# Fitting a nanobody to a helical site on a Porphyromonas macacae protein

A surface that mixes nonpolar and charged side chains poses a chemical problem: a binder has to cover the oily parts without stranding a charge away from water. The site here was such a surface, formed mostly by helices of a Zn-ribbon-containing, possibly RNA-binding protein from Porphyromonas macacae.

Target sequence, possibly one domain of the protein: MRRAEPQRLGDVLDEWLTNEPELHERLMEAKLLQILPTALGPFEKFIAKKYVRDGILYLRMHSAAARQQLMTIREELRQKLNEQVGVELLRDIDIR

Starting nanobody: EVQLVESGGGLVQAGGSLRLSCVASGIISKLKAMAWYRQPPGNERDWVATILNDWTIYADSVKGRFTVSRDNAKNTLYLQMNSLEPEDTATYYCWDMLRFIWGQGTLVTVSS

A model of the two together, with the target as the first chain:
């Protein structure tokens, strides 16, 4: 009996990544950093430094006014970023 | 389902004015962090203006001519465009920063 359609490479990678949780987390961190400029929109101009460490997105900002405003949506932004990435990657966003 | 629907676009003479609306439907009850973008023909989307709570910021090219505002009772975002120039010709989109959703766009054409 012939096999059904060949498995797509994407399906194999998804299954493999599910079994490699540390690698999966590193890849999701990379994905988050790739989508972050779009997610921040015009706030991107005010970011001096951005990185993820230990489930926290760190944002260092040039403008105190922009920082103050972005802080008002910090939790909502965290939830939406996790949704866009597809996993609960971020437990917090640290805006300085 | 949450949707953003823009309206108010059309043909206007240079120096004229238009007011665009973006109506949010579904369960969006507060338009807390919203933006306007525009896509000139054959080009990429460019940022126009942002409103976050009561804080507003504008692209340099529209500063002093465009005003973003919102009416939370109507779940509507507005863009008042004054002193329009042919370079303002574009499809205008509203964007919800927190929900990552775009409207379908409304075309503005500014003629000489």
């Amino acid at each position: 009996m012939r096999r059904a359609e060949p498995q797509r490479l994407g399906d194999v990678l998804d299954e493999w990544l599910t079994n490699e949780p540390e690698l999966h987390e590193r890849l999701m961190e990379a994905k988050l950093l790739q989508i972050l400029p779009t997610a921040l929109g015009p706030f991107e101009k005010f970011i001096a430094k951005k990185y993820v460490r230990d489930g926290i997105l760190y944002l260092r900002m040039h403008s105190a006014a922009a920082r103050q405003q972005l802080m008002t949506i910090r939790e909502e932004l965290r939830q939406k970023l996790n949704e866009q990435v597809g996993v609960e990657l971020l437990r917090d966003i640290d805006i300085r | 389902e949450v949707q953003l629907v823009e309206s108010g676009g059309g043909l206007v003479q240079a120096g004229g004015s238009l007011r665009l609306s973006c109506v949010a439907s579904g369960i969006i009850s507060k338009l807390k962090a919203m933006a306007w973008y525009r896509q000139p023909p054959g080009n990429e989307r460019d940022w126009v203006a942002t409103i976050l709570n009561d804080w507003t910021i504008y692209a340099d090219s529209v500063k002093g001519r465009f005003t973003v505002s919102r009416d939370n009772a109507k779940n509507t975002l507005y863009l008042q465009m004054n002193s329009l120039e042919p370079e303002d010709t574009a499809t205008y989109y509203c964007w919800d920063m927190l929900r990552f959703i775009w409207g379908q766009g409304t075309l503005v054409t500014v003629s000489s």

All structures were predicted, and every binding outcome was computed from them rather than measured. Each mutant was built on and compared with the working design, the best nanobody up to that point. Numbering is sequential along each chain, with no antibody scheme, and residues belong to the binder unless marked as the target's.

## 1. L52→A/W55→Y

Both residues lay in CDR2, with unknown contacts because the starting design had no reliable placement on the target. Following L52→A/W55→Y, the predicted complex was less stable. Its placement was also uncertain, so no contact explained the loss.

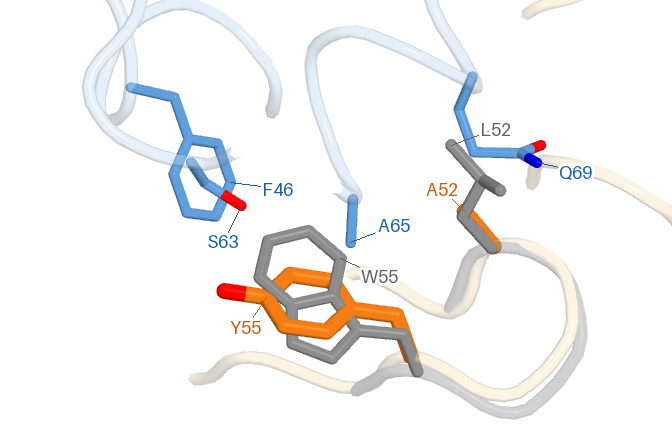
L52→A/W55→Y near target F46, A65 and Q69, with the old binder laid onto the new pose, old side chains in gray, new ones in orange and target residues in blue. In every panel, a dashed line is a polar contact in that particular model; the text goes by what most predictions agree on, which may be fewer bonds.

## 2. T50→E/R99→A

Neither T50 in CDR2 nor R99 in CDR3 had known partners. With T50→E/R99→A, the binder was predicted to rank alongside the working design. The shift toward negative charge left the pose unresolved, and the starting sequence stayed.

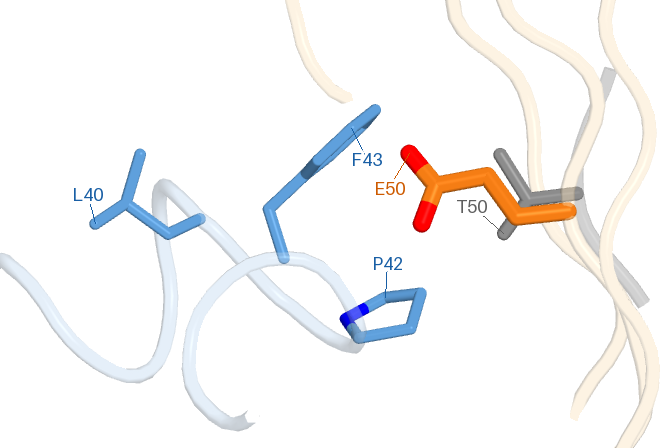
T50→E beside target L40, P42 and F43.

## 3. W55→F

W55, its contacts still unknown, became a smaller aromatic residue. The computed verdict on W55→F was a loss. Without a dependable pose, the cause remained open.

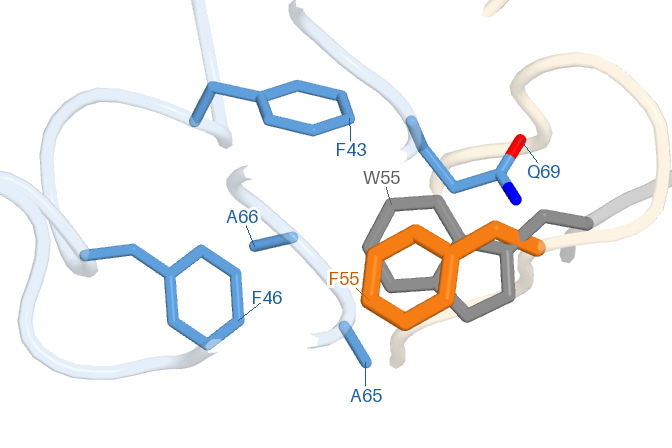
W55→F among target F43, F46, A65 and Q69.

## 4. I57→D/F100→V

I57 in CDR2 and F100 in CDR3 were nonpolar residues without assigned contacts. Put simply, I57→D/F100→V was predicted to make the binder stick far more tightly, and this became the working design.

A defined pose emerged, with D57 forming a salt bridge to target K45 and V100 resting against target K80. Charge pairing and reduced bulk may both have helped, but their effects were not separated.

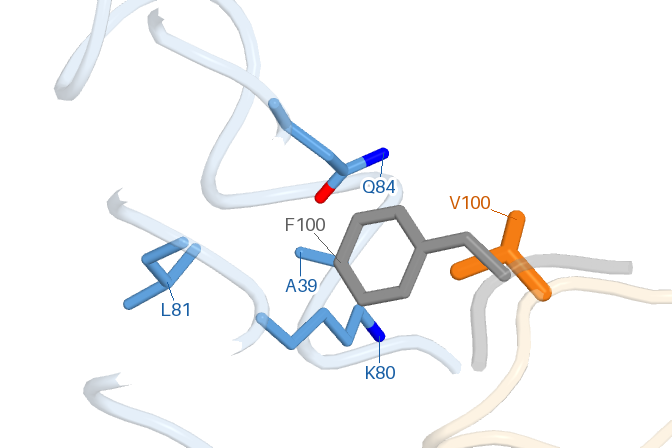
F100→V near target A39, K80 and Q84.

## 5. L52→Y/M97→L

L52 had nestled against target F43, Q69 and I73. M97 in CDR3 had contacted target L40, F43 and I73, with a backbone hydrogen bond to target K80. Following L52→Y/M97→L, the modelled complex was much less stable. It no longer had a clear pose, perhaps because a bulky phenol or a branched leucine fitted poorly.

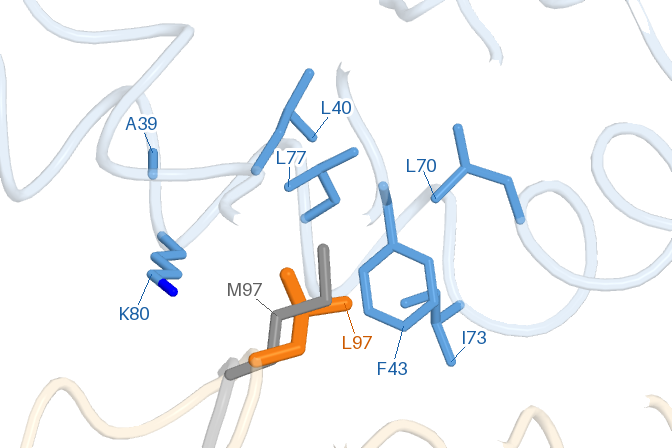
M97→L among target L40, F43, I73 and K80.

## 6. A35→I/V100→I

A35 in CDR1 had grazed target P42, while V100 lay against target K80. With A35→I/V100→I, the binder's predicted rank fell below the working design. I35 met target P42 and I100 reached target K80 and Q84, but W95 lost target P42. The added bulk may have disturbed neighbouring packing.

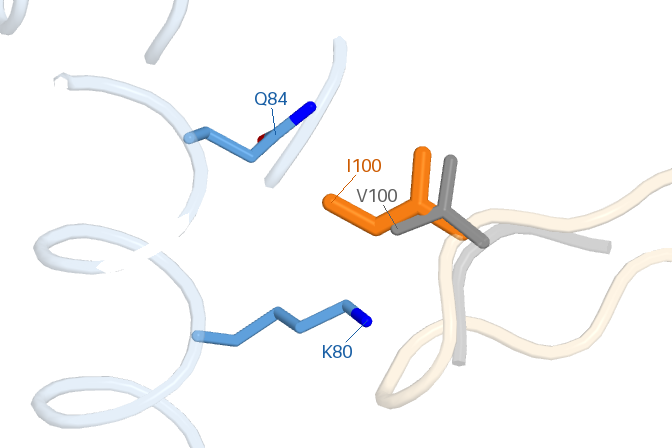
V100→I beside target K80 and Q84.

## 7. L98→N/V100→L

In CDR3, L98 had covered target I73 and E76, and V100 had touched target K80. L98→N/V100→L was scored as a large predicted loss. The pose became uncertain, plausibly because a polar amide replaced nonpolar packing, though the larger residue at 100 could have contributed.

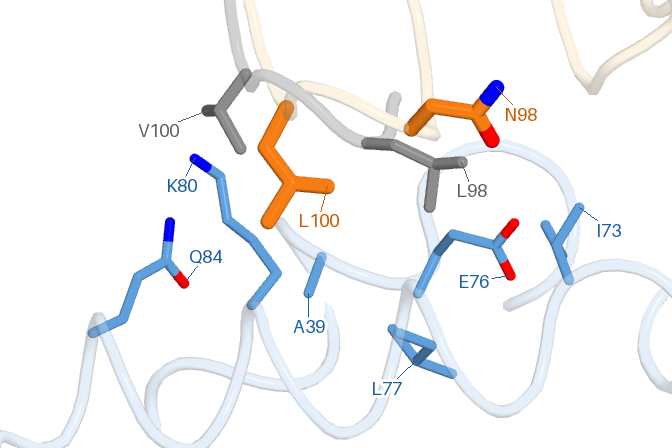
L98→N/V100→L near target I73, E76, L77 and K80.

## 8. I28→T/L52→N

I28 in CDR1 had no consistent partner, whereas L52 met target F43, Q69 and I73. In short, I28→T/L52→N was expected to loosen binding greatly. No reliable placement remained. Loss of leucine's nonpolar surface was the likelier cause, given its direct contacts.

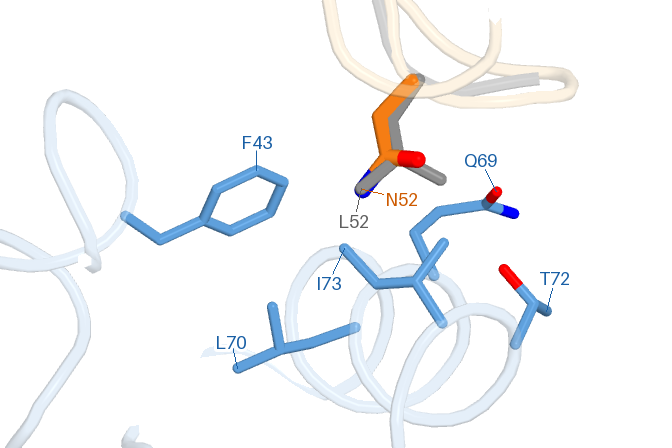
L52→N near target F43, Q69 and I73, with the mutant laid onto the earlier pose.

## 9. M97→L

M97 had spanned target L40, F43 and I73 and hydrogen-bonded to target K80. Following M97→L alone, the predicted complex was less stable.

L97 kept only target L40 and F43. A33, A35 and Y37 gained contacts while T50, L52 and W55 lost some, suggesting that the branched side chain shifted the interface. The milder loss than in mutant 5 implied that L52→Y had done additional harm there.

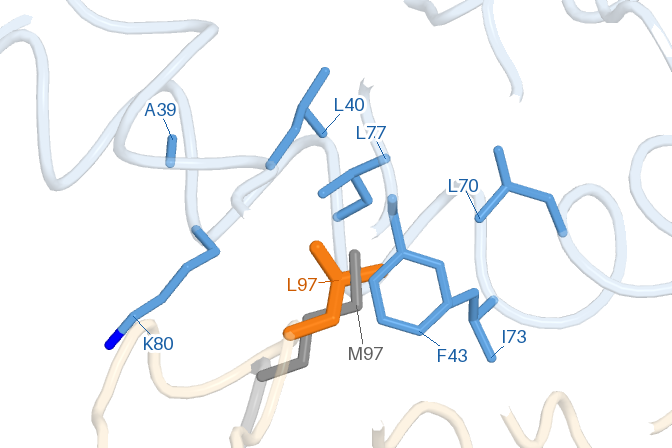
M97→L facing target L40, F43, I73 and K80.

## 10. T50→A

T50 had rested on target P42. With T50→A, the binder was predicted to rank above the working design and replaced it.

A50 reached both target P42 and F43. K32 gained target E76, and A35 and Y37 gained target P42, although M97 lost target I73 and V100 lost target K80. The smaller side chain probably let the surfaces settle closer.

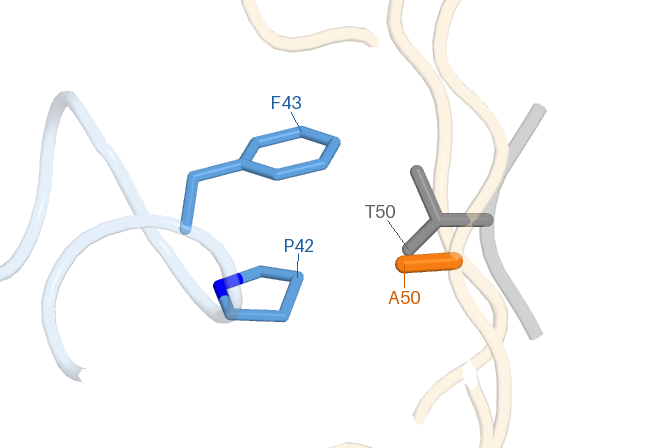
T50→A beside target P42 and F43.

## 11. A50→T/D57→E

A50 had sat against target P42 and F43, while D57 by then only brushed target K45 and F46. The computed verdict on A50→T/D57→E was a large loss.

The contacts gained in mutant 10 disappeared and older ones returned. E57 leaned on target F46 without a salt bridge. Restoring threonine probably explained part of the loss, and the longer acid may have added to it.

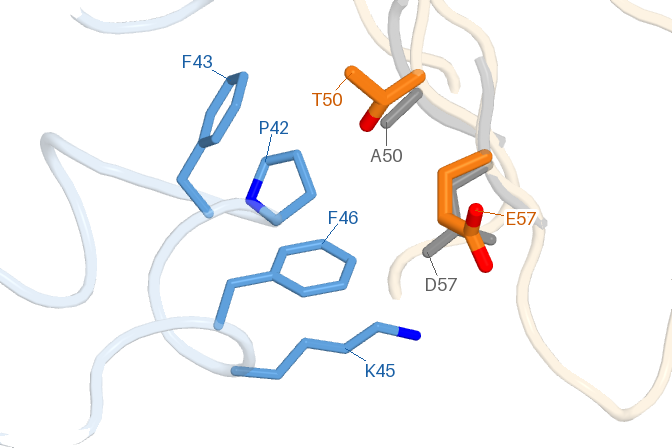
A50→T/D57→E near target P42, F43, K45 and F46.

## 12. W55→F/V100→T

W55 had contacted target F43, F46 and Q69, and V100 had touched target Q84. Put simply, W55→F/V100→T tightened predicted binding, and both mutations were kept.

F55 lay against target F46, A65, A66 and Q69. T100 and the M97 backbone hydrogen-bonded to target K80, while Y37 lost target P42. Threonine's hydroxyl plausibly suited the lysine. W55→F alone had hurt the starting design, so its effect either depended on context or was outweighed here.

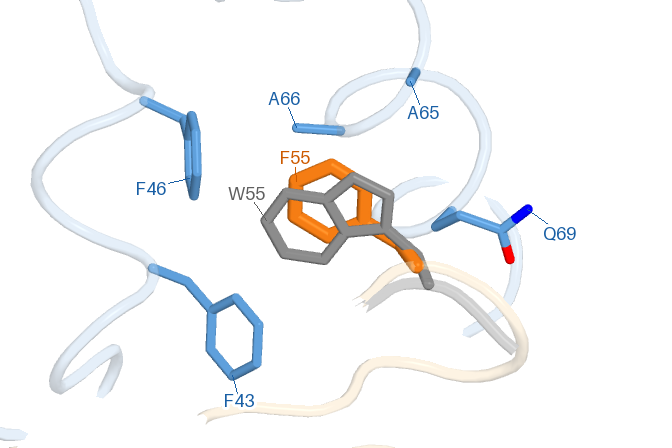
W55→F among target F46, A65, A66 and Q69.

## 13. L52→H/L98→P

L52 had fitted among target F43, Q69, L70 and I73, and L98 against target I73 and E76. Following L52→H/L98→P, the computed complex was far less stable. The binder could not be placed reliably. Histidine's polarity, proline's constraint on the CDR3 backbone, or both could have been responsible.

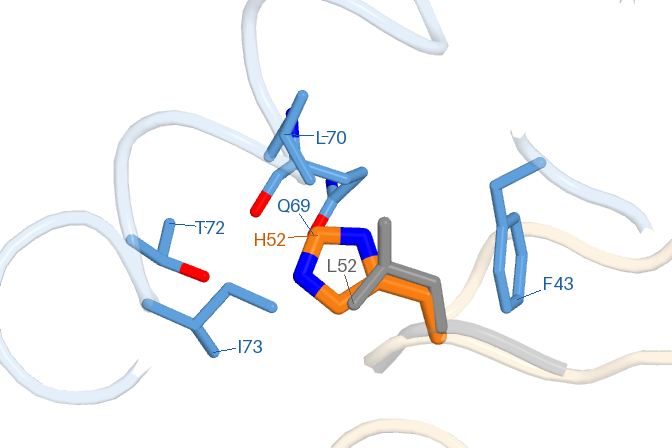
L52→H near target F43, L70 and I73, with the mutant overlaid on the earlier pose.

## 14. L52→Q

This time L52 alone changed, at its contact with target F43, Q69, L70 and I73. With L52→Q, the binder's predicted rank dropped far below the working design. No clear pose survived, suggesting that this largely nonpolar patch could not repay the cost of taking an amide out of water.

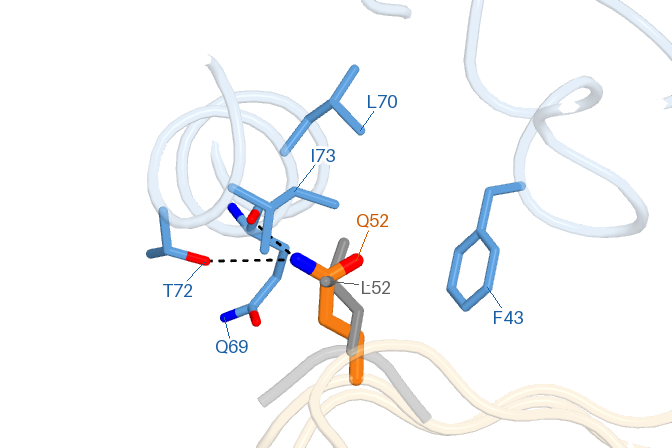
L52→Q among target F43, Q69, L70 and I73.

## 15. S29→G/L98→Y

S29 in CDR1 had no lasting contact, while L98 lay on target I73 and E76. S29→G/L98→Y came out as a large computed loss. Y98 kept only target E76, although A33, W95 and M97 gained contacts. The ring may have fitted poorly beside target I73, or glycine may have loosened CDR1.

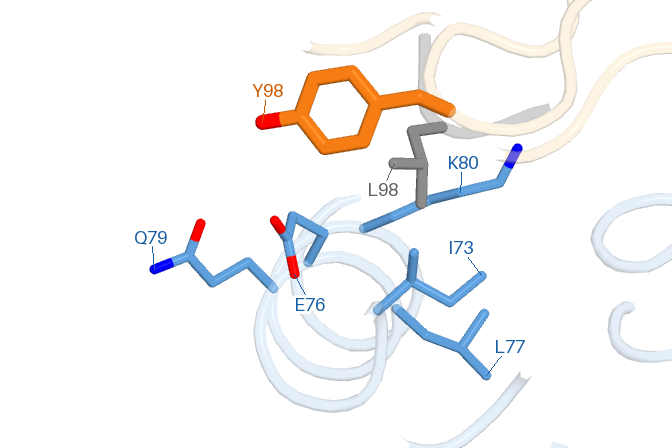
L98→Y near target I73, E76 and L77.

## 16. A35→V/I51→N

A35 had touched target P42, and I51 in CDR2 had only skimmed target F43. In short, A35→V/I51→N was predicted to make the binder hold more tightly, and both mutations were carried forward.

V35 covered target P42 and F43, while N51 remained marginal. A33 gained target F43, and W95 moved from target P42 to target L40. Valine may have filled a small gap, though it was never tested alone, and the larger isoleucine had belonged to a losing pair.

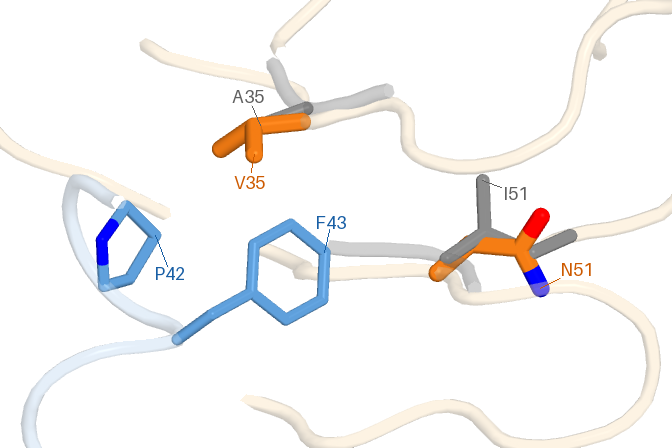
A35→V/I51→N beside target P42 and F43.

## 17. V35→D/N51→D

V35 had covered target P42 and F43, the latter just within reach of N51. Following V35→D/N51→D, the modelled complex was much less stable. Its pose was unresolved, probably because carboxylates were costly to bury beside proline and phenylalanine rings.

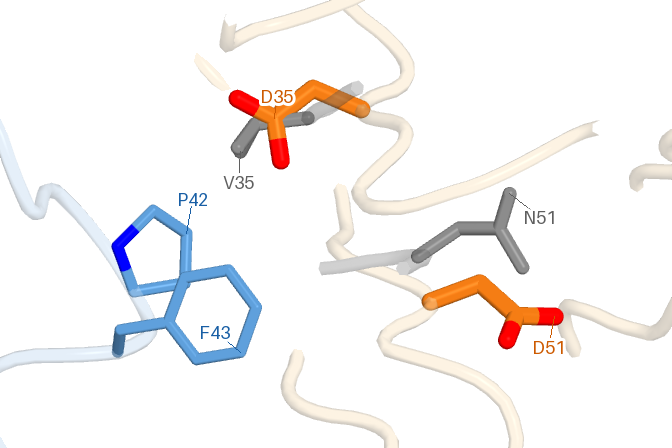
V35→D/N51→D facing target P42 and F43.

## 18. M34→D/L98→Y

M34 in CDR1 had grazed target F43, and L98 had contacted target I73, E76 and L77. With M34→D/L98→Y, the binder was predicted to rank far below the working design. Its placement became unreliable. Tyrosine at 98 had now appeared in two large losses, though a charge at 34, usually an inward-facing position, may also have disturbed the fold.

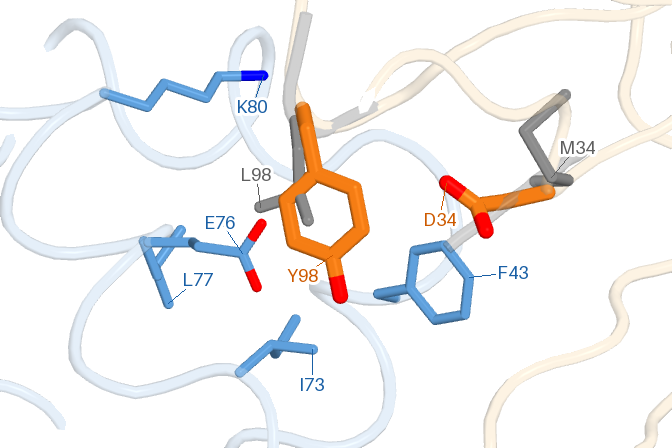
M34→D/L98→Y near target F43, I73, E76 and L77, with the mutant laid onto the earlier pose.

## 19. L52→F

L52 still sat among target F43, Q69, L70 and I73. The computed verdict on L52→F was a loss. F52 retained those partners, but neighbouring N53 lost its hydrogen bond to target T72. The ring apparently offered suitable chemistry with too much bulk.

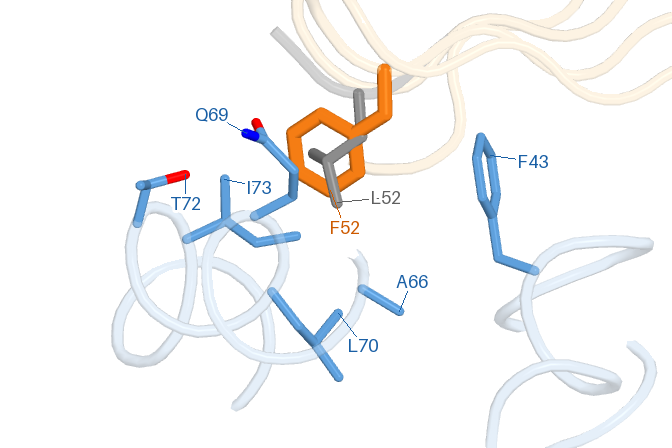
L52→F among target F43, Q69, L70, T72 and I73.

## What the predictions favored

Mutant 16 was the best design overall, with a confidently modelled interface and far better predicted binding than the start. It carried A35→V/T50→A/I51→N/W55→F/I57→D/F100→T.

Final sequence: EVQLVESGGGLVQAGGSLRLSCVASGIISKLKAMVWYRQPPGNERDWVAANLNDFTDYADSVKGRFTVSRDNAKNTLYLQMNSLEPEDTATYYCWDMLRTIWGQGTLVTVSS

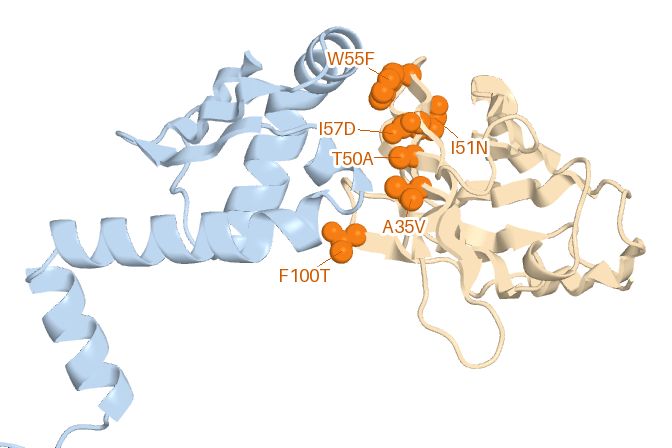
The whole final complex, with the target pale blue, the binder pale orange and side chains that differ from the start as orange spheres.

The predictions favored a closely fitted nonpolar centre. Small side chains, V35 and A50, suited target P42 and F43, supported by A33 and framework W47. Leucine was preferred at 52, against target F43, Q69, L70 and I73. Flexible M97 lay against target L40 and F43, with W95 over target L40 and G41. L98 covered target I73, E76 and L77, although the evidence for keeping it came only from paired mutations.

Around that centre, the favored design gave polar groups partners. D57 formed a salt bridge with target K45, and K32 with target E76. N53 hydrogen-bonded to target Q69 and T72, as did T100 and the M97 backbone to target K80. F55 added aromatic packing against target F46 and A65.

The predictions argued most directly against polar or larger residues at 52, leucine at 97 and a return to threonine at 50. Paired mutations also cautioned against replacing L98, lengthening D57, or placing acids at 34, 35 and 51, near the target's nonpolar centre.